# Side-chain swaps in a minibinder against ChpT

The site on the histidine phosphotransferase ChpT is a helical surface rich in valine and leucine, with glutamates, a glutamine and an arginine alongside. The chemical problem is to cover the greasy side chains without leaving their polar neighbours stripped of water and short of partners. Every structure and outcome here is computed, and none has been checked by experiment.

Target sequence: MNDIEFSAFLVSRVCHDLVGPLGAVVNGLEVLEDERDAAMRADALKIVTSSAAQALARLQFMRIAFGAAGSAGAELDLGEVGRLVTGLLSGGRLSVEWEPSHAHWPKDWAKLLMNAALIAADCLPRGGLIRISTPEGAPGFTITAEGTGVRISEDVAKALHGEALEPDARGVQPILTYRLARGVNAGLTITLKEGFVEIVAG

Starting binder: NNSNGNRMKVFEPLRTSKGNEYLVIQVQAVLFVIRLDDDSVKLAYLVKLPIDKDDEIRIELTDDAILHVFSSKGKEVAVLKLDN

Co-folded model of the target and the binder:
Amino acid sequence: MNDIEFSAFLVSRVCHDLVGPLGAVVNGLEVLEDERDAAMRADALKIVTSSAAQALARLQFMRIAFGAAGSAGAELDLGEVGRLVTGLLSGGRLSVEWEPSHAHWPKDWAKLLMNAALIAADCLPRGGLIRISTPEGAPGFTITAEGTGVRISEDVAKALHGEALEPDARGVQPILTYRLARGVNAGLTITLKEGFVEIVAG
Amino acid sequence: NNSNGNRMKVFEPLRTSKGNEYLVIQVQAVLFVIRLDDDSVKLAYLVKLPIDKDDEIRIELTDDAILHVFSSKGKEVAVLKLDN
């Protein structure tokens, strides 16, 4: 994975994940320009405010999940991680069930979980349910992806086994996930079972 | 800038002389200026520009952390102080 591939991935991700909420901000501002009814103005302002917050949260997800490795000893609150994961992935055809309680994890373990959640979403091209759970007492997780058409793409399967991929932006995120697992000395497995995919790290 | 009804342009991240990083995004005639701190993102500016929705703007950052915004016709349409 080179800098050109990674940059293209980042630009594509920003465009894909932010266009919806930022478009909603623009639409809400247009209503505020012409609307004089107090209730309608209050509704438009709520849309602007919530959509802006959603866009900023999605950008923060990207910075944490795809950013440079954190310093040793840096930790993230799993409550905040869950909010970012749910805020990015829940909606439309996907639902997220976030089981982990408030805890502080090493930043690289949180990054691995966030990237594995993206892998789970990739396994559900027609939507479905993503469940995230953690073992008690140590960093580690199980993520299940359940839904119609659930599958493991060839790029994901190759990347998570450390195999070479064709150089393009689509392979960046799975390769990053593999490298994060190696970096925290985690075993990372992905298994297609009947009706669901299971991703385990520990 | 290439989606159907939601024209969006993401500019290269800006770094001021004090080292602070900003991401600038244009959606139609609206400019979002986002400050990127180590562990947070904050909206620094949300500005409706006096331009057509499909105008391709140009931005310039000065050494004193002033973001100058120009329409495709070269007219300055916003001046935003960063690092407040």
């Amino acid at each position: 994975m080179n800098d050109i591939e990674f940059s293209a991935f980042l630009v594509s991700r920003v465009c894909h994940d932010l266009v919806g909420p930022l478009g909603a901000v623009v639409n809400g501002l247009e209503v505020l320009e012409d609307e004089r009814d107090a209730a309608m103005r209050a509704d438009a302002l709520k849309i602007v405010t919530s959509s802006a917050a959603q866009a900023l949260a999605r950008l923060q997800f990207m910075r944490i999940a795809f950013g440079a490795a954190g310093s040793a000893g840096a930790e993230l609150d799993l409550g905040e991680v869950g909010r970012l994961v749910t805020g990015l992935l829940s909606g439309g055809r996907l639902s997220v069930e976030w089981e982990p309680s408030h805890a502080h994890w090493p930043k690289d373990w949180a990054k691995l979980l966030m990237n594995a959640a993206l892998i789970a979403a990739d396994c559900l091209p027609r939507g479905g349910l993503i469940r995230i759970s953690t073992p008690e007492g140590a960093p580690g997780f199980t993520i299940t992806a359940e839904g119609t058409g659930v599958r493991i793409s060839e790029d994901v399967a190759k990347a998570l086994h450390g195999e070479a991929l064709e150089p393009d932006a689509r392979g960046v995120q799975p390769i990053l996930t593999y490298r994060l697992a190696r970096g925290v000395n985690a075993g990372l497995t992905i298994t297609l079972k009947e009706g669901f995919v299971e991703i385990v790290a520990g | 800038n290439n989606s159907n009804g939601n024209r969006m342009k993401v500019f290269e991240p800006l770094r001021t002389s004090k080292g602070n990083e900003y991401l600038v995004i244009q959606v139609q005639a609206v400019l979002f200026v986002i400050r990127l701190d180590d562990d947070s993102v904050k909206l620094a500016y949300l500005v409706k520009l006096p331009i057509d929705k499909d105008d391709e703007i140009r931005i310039e950052l000065t050494d004193d952390a002033i973001l100058h915004v120009f329409s495709s016709k070269g007219k300055e349409v916003a001046v935003l102080k960063l690092d407040n």

The starting binder lays its strands across the target helices. Binder I25, V27, V30, F32 and L46 cover the patch formed by target L22, V25, V26 and L29, while binder L23, I34 and V41 cover the area around target L56 and L59. Binder K48 and K53 form salt bridges with target E33 and E30, respectively. Each design is made from, and compared with, the best so far, called the working design.

## Design 1: N6F

The N6F swap leaves the predicted stability of the complex essentially unchanged. Binder N6 sits in a loop against target V19, and the phenylalanine meets target G23 instead. Trading one contact for another seems to bring no net gain, so the starting binder remains the working design.

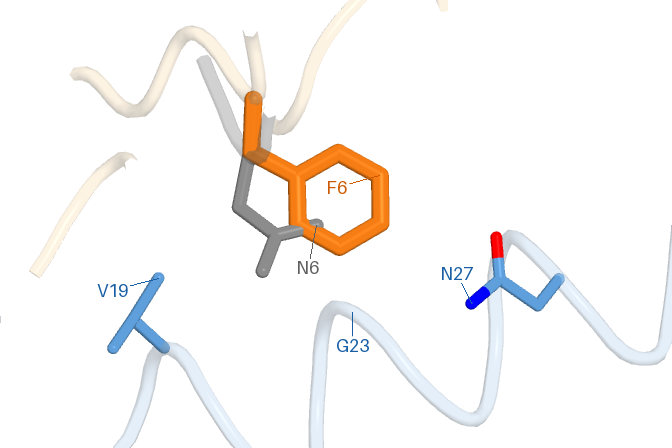
N6F is shown with the old side chain gray, the new one orange, and target V19, G23 and N27 blue. Here and below, any dashes link polar atoms that lie close in one sampled model; the description keeps to bonds found in a majority of the models.

## Design 2: N6F and K73D

Pairing N6F with K73D also makes no appreciable difference to the prediction. The ring again leaves target V19, this time reaching both G23 and V26. Binder loop position 73 has no lasting contact with the target as lysine or aspartate, which may be why the charge reversal goes unnoticed. Neither swap is kept.

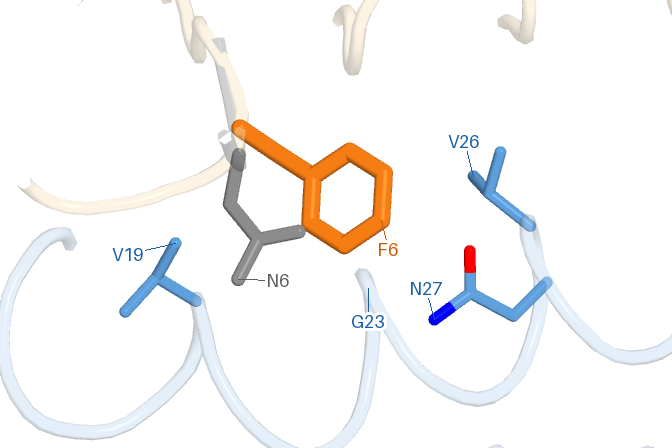
N6F is shown near target V19, G23, V26 and N27.

## Design 3: V10F and E56K

Together, V10F and E56K are predicted to stabilize the complex. On the binder's first strand, V10 touches target V14, whereas the larger F10 lies against target C15 and L18. Nearby, binder M8 gives up target V14 and C15 and gains L22, and binder N6 loses its packing with target V19. Binder V41 also picks up target R63.

Binder loop position 56 makes no consistent contact before or after. Better hydrophobic coverage by the ring is therefore the likelier explanation, although the swaps are not tested separately. Both enter the working design.

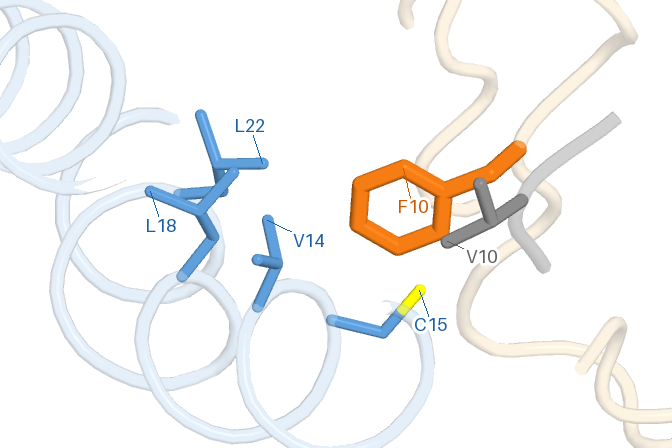
V10F is shown with target V14, C15, L18 and L22.

## Design 4: M8I

M8I is predicted to stabilize the complex further. The flexible methionine in this binder loop rests on target V19 and L22, while the shorter, branched isoleucine sits against target C15. The adjoining strand changes partners too: binder F10 leaves target C15 and L18, and binder F11 settles onto target V11, V14 and C15.

The benefit may thus be partly indirect, with isoleucine favoring an arrangement that brings F11 onto the helix. The working design now carries M8I, V10F and E56K.

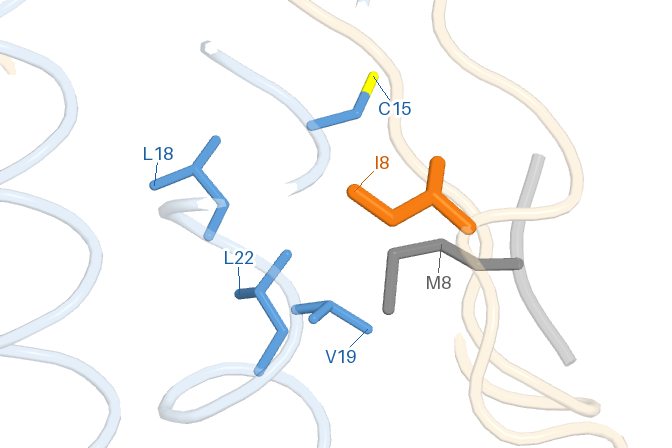
M8I is shown with target C15, L18, V19 and L22.

## Design 5: D37Y and K48Y

The combination of D37Y and K48Y is predicted to destabilize the complex strongly. Binder position 37, on the third strand, keeps its backbone hydrogen bond to target R63. On the fourth strand, Y48 still touches target E33, but a neutral hydrogen bond replaces the lysine's salt bridge.

Farther off, binder I8 loses target C15, binder F11 loses target V11 and V14, and binder F10 returns to target C15 and L18. Both the missing charge pair and this rearrangement could contribute, and neither swap can be singled out. Both are dropped.

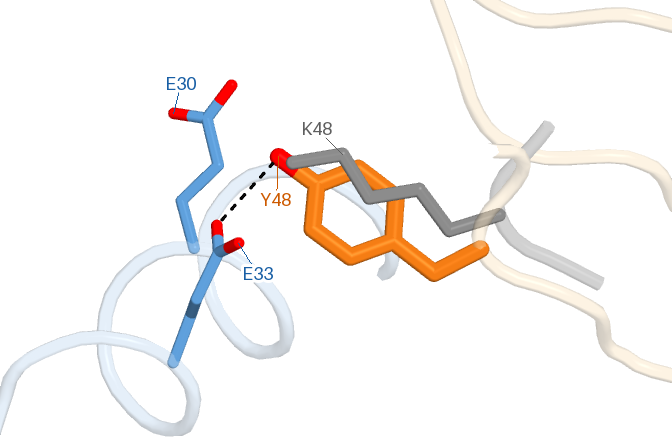
K48Y is shown beside target E30 and E33.

## Design 6: F32V and K42Y

With F32V and K42Y, a large destabilization is predicted. In the working design, F32 on the third strand spans target L22, V25 and V26, while K42 on the fourth only grazes target L56. The variant cannot be placed reliably on the target, so its contacts are unknown. Valine is plausibly too small to fill the ring's space, though K42Y may share the blame. The working design stands.

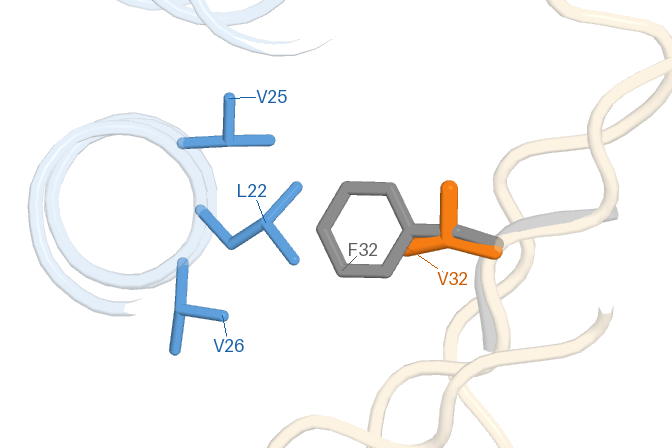
F32V, laid onto the working design's pose, is shown with target L22, V25 and V26.

## Design 7: F32M and I34L

Introducing F32M and I34L is predicted to destabilize the complex severely. Binder M32 retains target L22 but no longer reaches V25 or V26. Along the same strand, L34 retains target L56 but loses L59. Binder I8 gains target L22, and binder L43 parts from target L56.

Both swaps preserve hydrophobic character, so the result suggests that shape matters here as well as greasiness. Neither is carried forward.

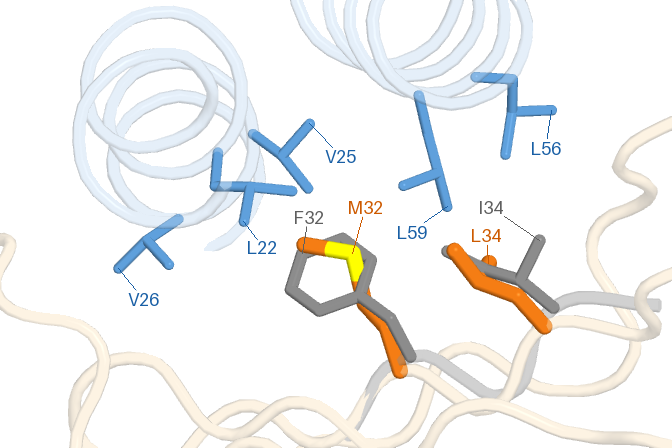
F32M and I34L are shown with target L22, V25, V26, L56 and L59.

## Design 8: N6F

On the current working design, N6F is predicted to be roughly neutral. Binder N6 now only brushes target V19, and F6 lies across target G23, V26 and N27. Meanwhile binder F32 loses target V26, so the new ring may be taking over surface that was already covered. The asparagine stays.

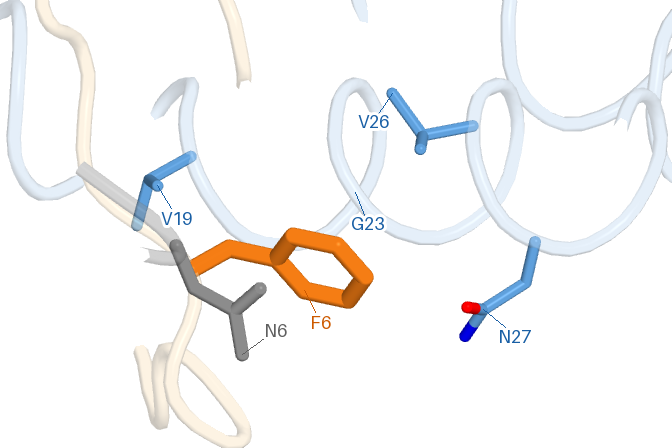
N6F is shown alongside target V19, G23, V26 and N27.

## Design 9: F32N and K48H

F32N with K48H is predicted to destabilize the complex greatly. No trustworthy bound arrangement emerges, leaving only the old contacts to reason from. Asparagine is small and polar, an unlikely match for target L22, V25 and V26. Histidine is shorter than lysine and mostly uncharged at neutral pH, so it would probably pair less well with target E33. Either change could be responsible, and both are discarded.

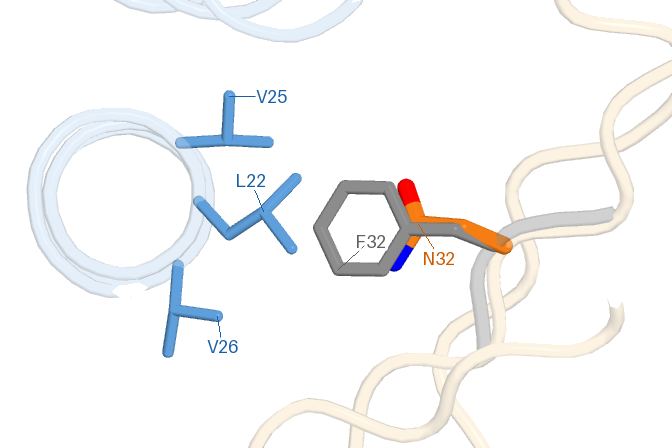
F32N, overlaid on the working design's pose, is shown with target L22, V25 and V26.

## Design 10: Q28R and V30Y

Predicted stability holds about level with Q28R and V30Y. Binder Q28, in a loop, leans on target V26. Arginine keeps that contact and adds a salt bridge to target E30, plus hydrogen bonds to target N27 and the backbone of G23. On the third strand, Y30 preserves the valine's contacts with target V26 and L29 and hydrogen-bonds to E33. Binder L36 gains target L59, while binder L46 loses target V25.

The new polar bonds may only repay the cost of displacing water. Neither swap is adopted.

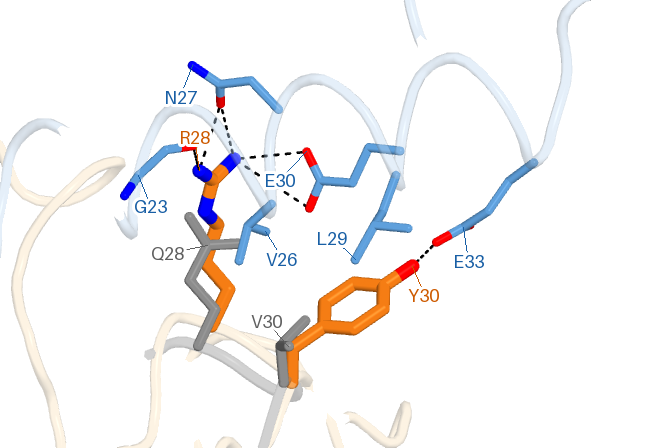
Q28R and V30Y are shown with target G23, V26, N27, L29, E30 and E33.

## Design 11: Q28F and L36Y

The prediction for Q28F and L36Y is a sharp destabilization. Binder F28 makes only glancing contact with target V26, where glutamine sat more closely. On the third strand, Y36 rests against target R63 as leucine did.

As in design 5, binder I8 loses target C15 and binder F11 loses target V11 and V14, while binder F10 regains target C15 and L18. That shift may be costly, but the contacts do not reveal which swap causes it. Both are set aside.

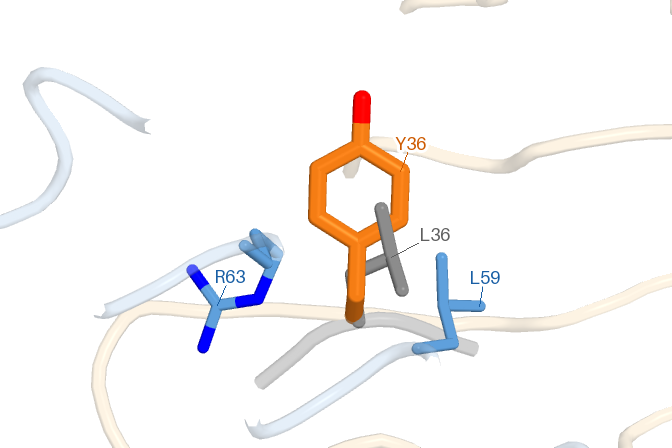
L36Y is shown with target L59 and R63.

## Design 12: I34V and D37A

I34V and D37A have little predicted effect. The smaller binder V34, branched near the backbone like isoleucine, still reaches target L56 and L59. Binder A37 keeps the hydrogen bond to target R63, which runs through the backbone and apparently does not need the acidic side chain. The working design is unchanged.

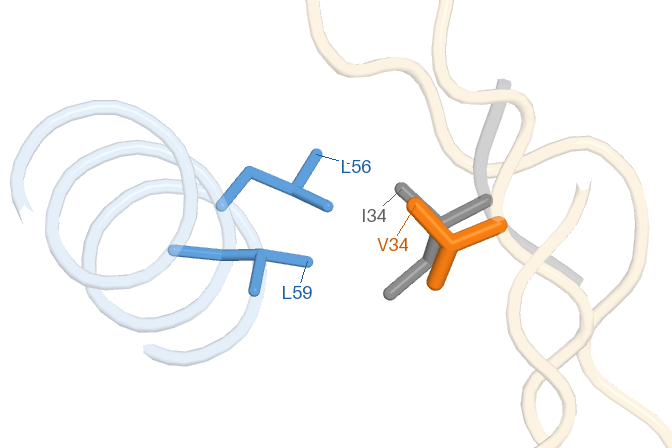
I34V is shown with target L56 and L59.

## Design 13: K18S

K18S is predicted neither to stabilize nor to destabilize the complex appreciably. This binder loop position has no persistent target contact with either side chain. The backbone hydrogen bond from binder D39 to target Q60 disappears at no evident cost. The swap is not kept.

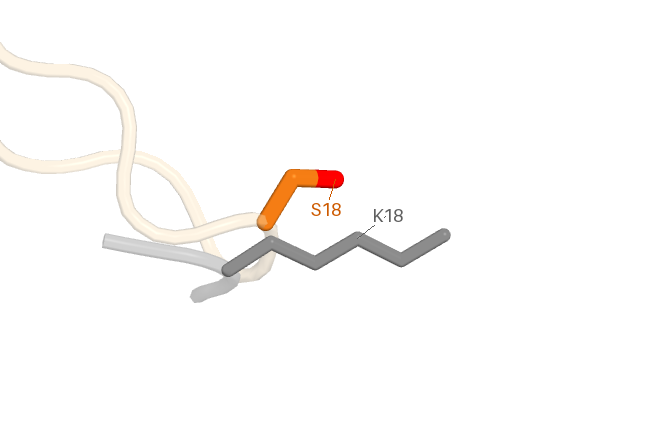
K18S is shown, with no target residue near enough to draw.

## Design 14: I25V and K48D

Swapping in I25V and K48D is predicted to destabilize the complex by a wide margin. Binder position 25, on the second strand, still touches target L22 as valine. At binder position 48, the salt bridge gives way to a negative charge close to target E33. Repulsion is the most natural explanation, although a cost from the smaller valine cannot be excluded. Both swaps are dropped.

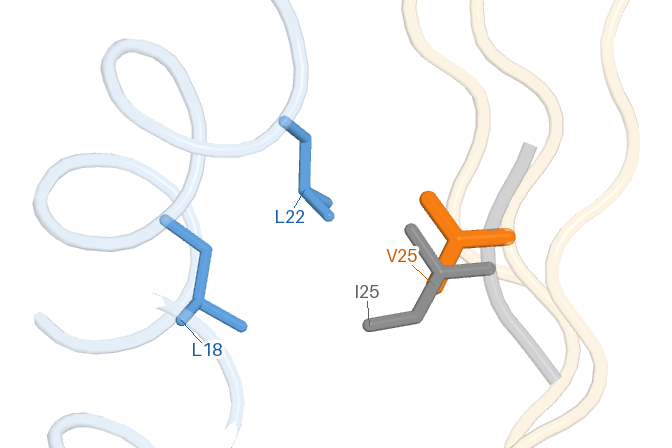
Binder I25V is shown with target L18 and L22.

## Design 15: Q28R

On its own, Q28R leaves the complex about as stable in the prediction. The arginine keeps the glutamine's contact with target V26 and again bonds to target E30, N27 and the G23 backbone. Fixing a long, well-hydrated side chain in place may cost about as much as these bonds return. The working design keeps Q28.

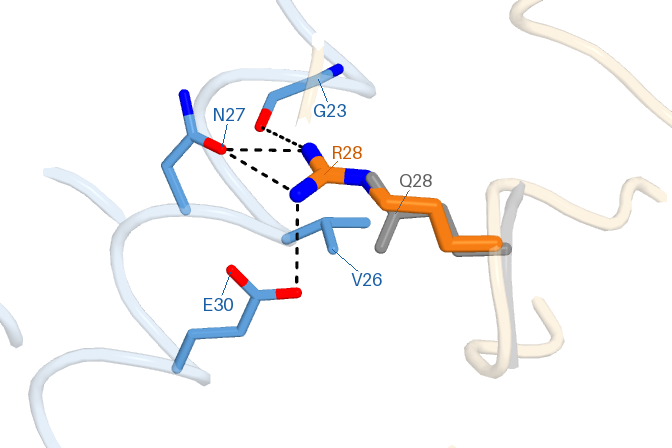
Q28R is shown with target G23, V26, N27 and E30.

## Design 16: F11A

The single swap F11A is predicted to destabilize the complex strongly. Binder F11 covers target V11, V14 and C15, whereas alanine scarcely reaches C15. Binder L43 also loses target L56. With no second swap involved, the loss traces to removing this ring, which supports the idea that M8I helps by bringing it into play. F11 stays.

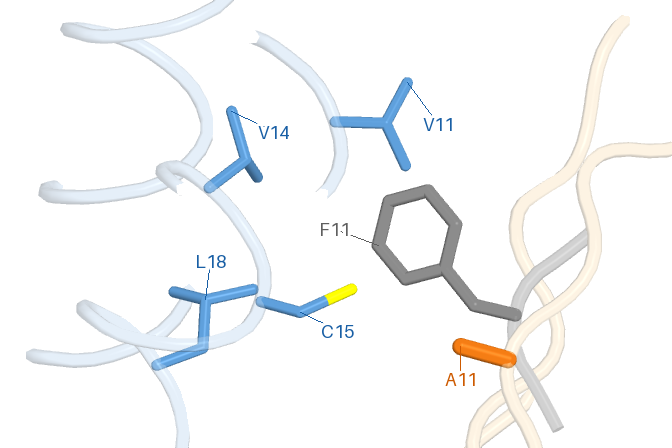
Binder F11A is shown with target V11, V14, C15 and L18.

## Design 17: V27Y and K48R

No clear change in stability is predicted for V27Y with K48R. On the binder's second strand, Y27 keeps the valine's contacts with target L22 and V26 and extends to V19 and G23. Binder N4 gains target V19, while binder Q28 loses target V26. Binder R48 preserves the salt bridge to target E33, suggesting that either positive side chain can serve. Neither swap is adopted.

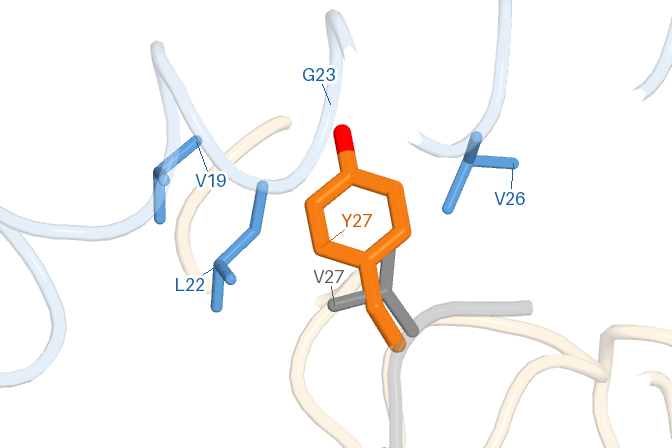
V27Y is shown with target V19, L22, G23 and V26.

## The resulting binder

The overall best is design 4, carrying M8I, V10F and E56K. Its complex is predicted to be far more stable than the starting one, and its interface is modelled with confidence.

Final sequence: NNSNGNRIKFFEPLRTSKGNEYLVIQVQAVLFVIRLDDDSVKLAYLVKLPIDKDDKIRIELTDDAILHVFSSKGKEVAVLKLDN

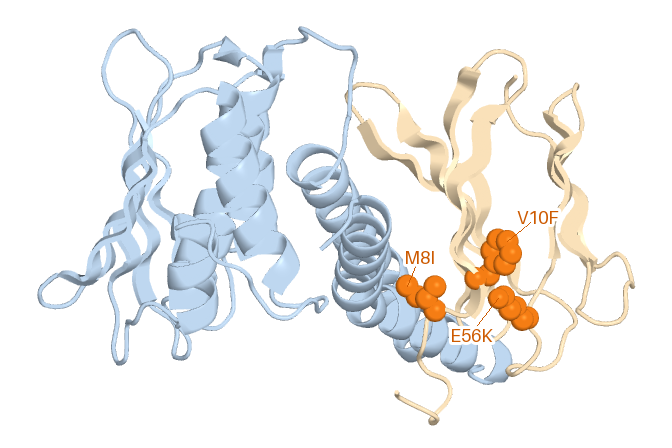
The whole final complex is shown with the target pale blue, the binder pale orange, and the side chains changed by M8I, V10F and E56K as orange spheres.

## What ChpT wants from a binder

The predictions favor closely fitted hydrophobic coverage along the helices. At one end, that means an aromatic ring at binder position 11 over target V11, V14 and C15, with isoleucine at binder position 8. In the middle, they favor binder F32 across target L22, V25 and V26. Every replacement for it fares much worse, though always alongside another swap. Over target L56 and L59, binder position 34 accepts isoleucine or valine, with binder L23, V41 and L43 completing the patch.

Among the polar contacts, the predictions favor lysine or arginine at binder position 48 opposite target E33, again on the evidence of paired swaps. Binder K53 pairs with target E30 but is untested, and the backbone bond from binder position 37 to target R63 survives each side chain tried.

They disfavor shrinking the rings at binder positions 11 and 32, removing or reversing the charge at 48, and placing aromatics at 28 and 36 together. Extra contacts from binder positions 6, 27, 28 and 30 bring no clear predicted gain, so the priority is to keep the rings seated on the helix and a positive charge beside target E33.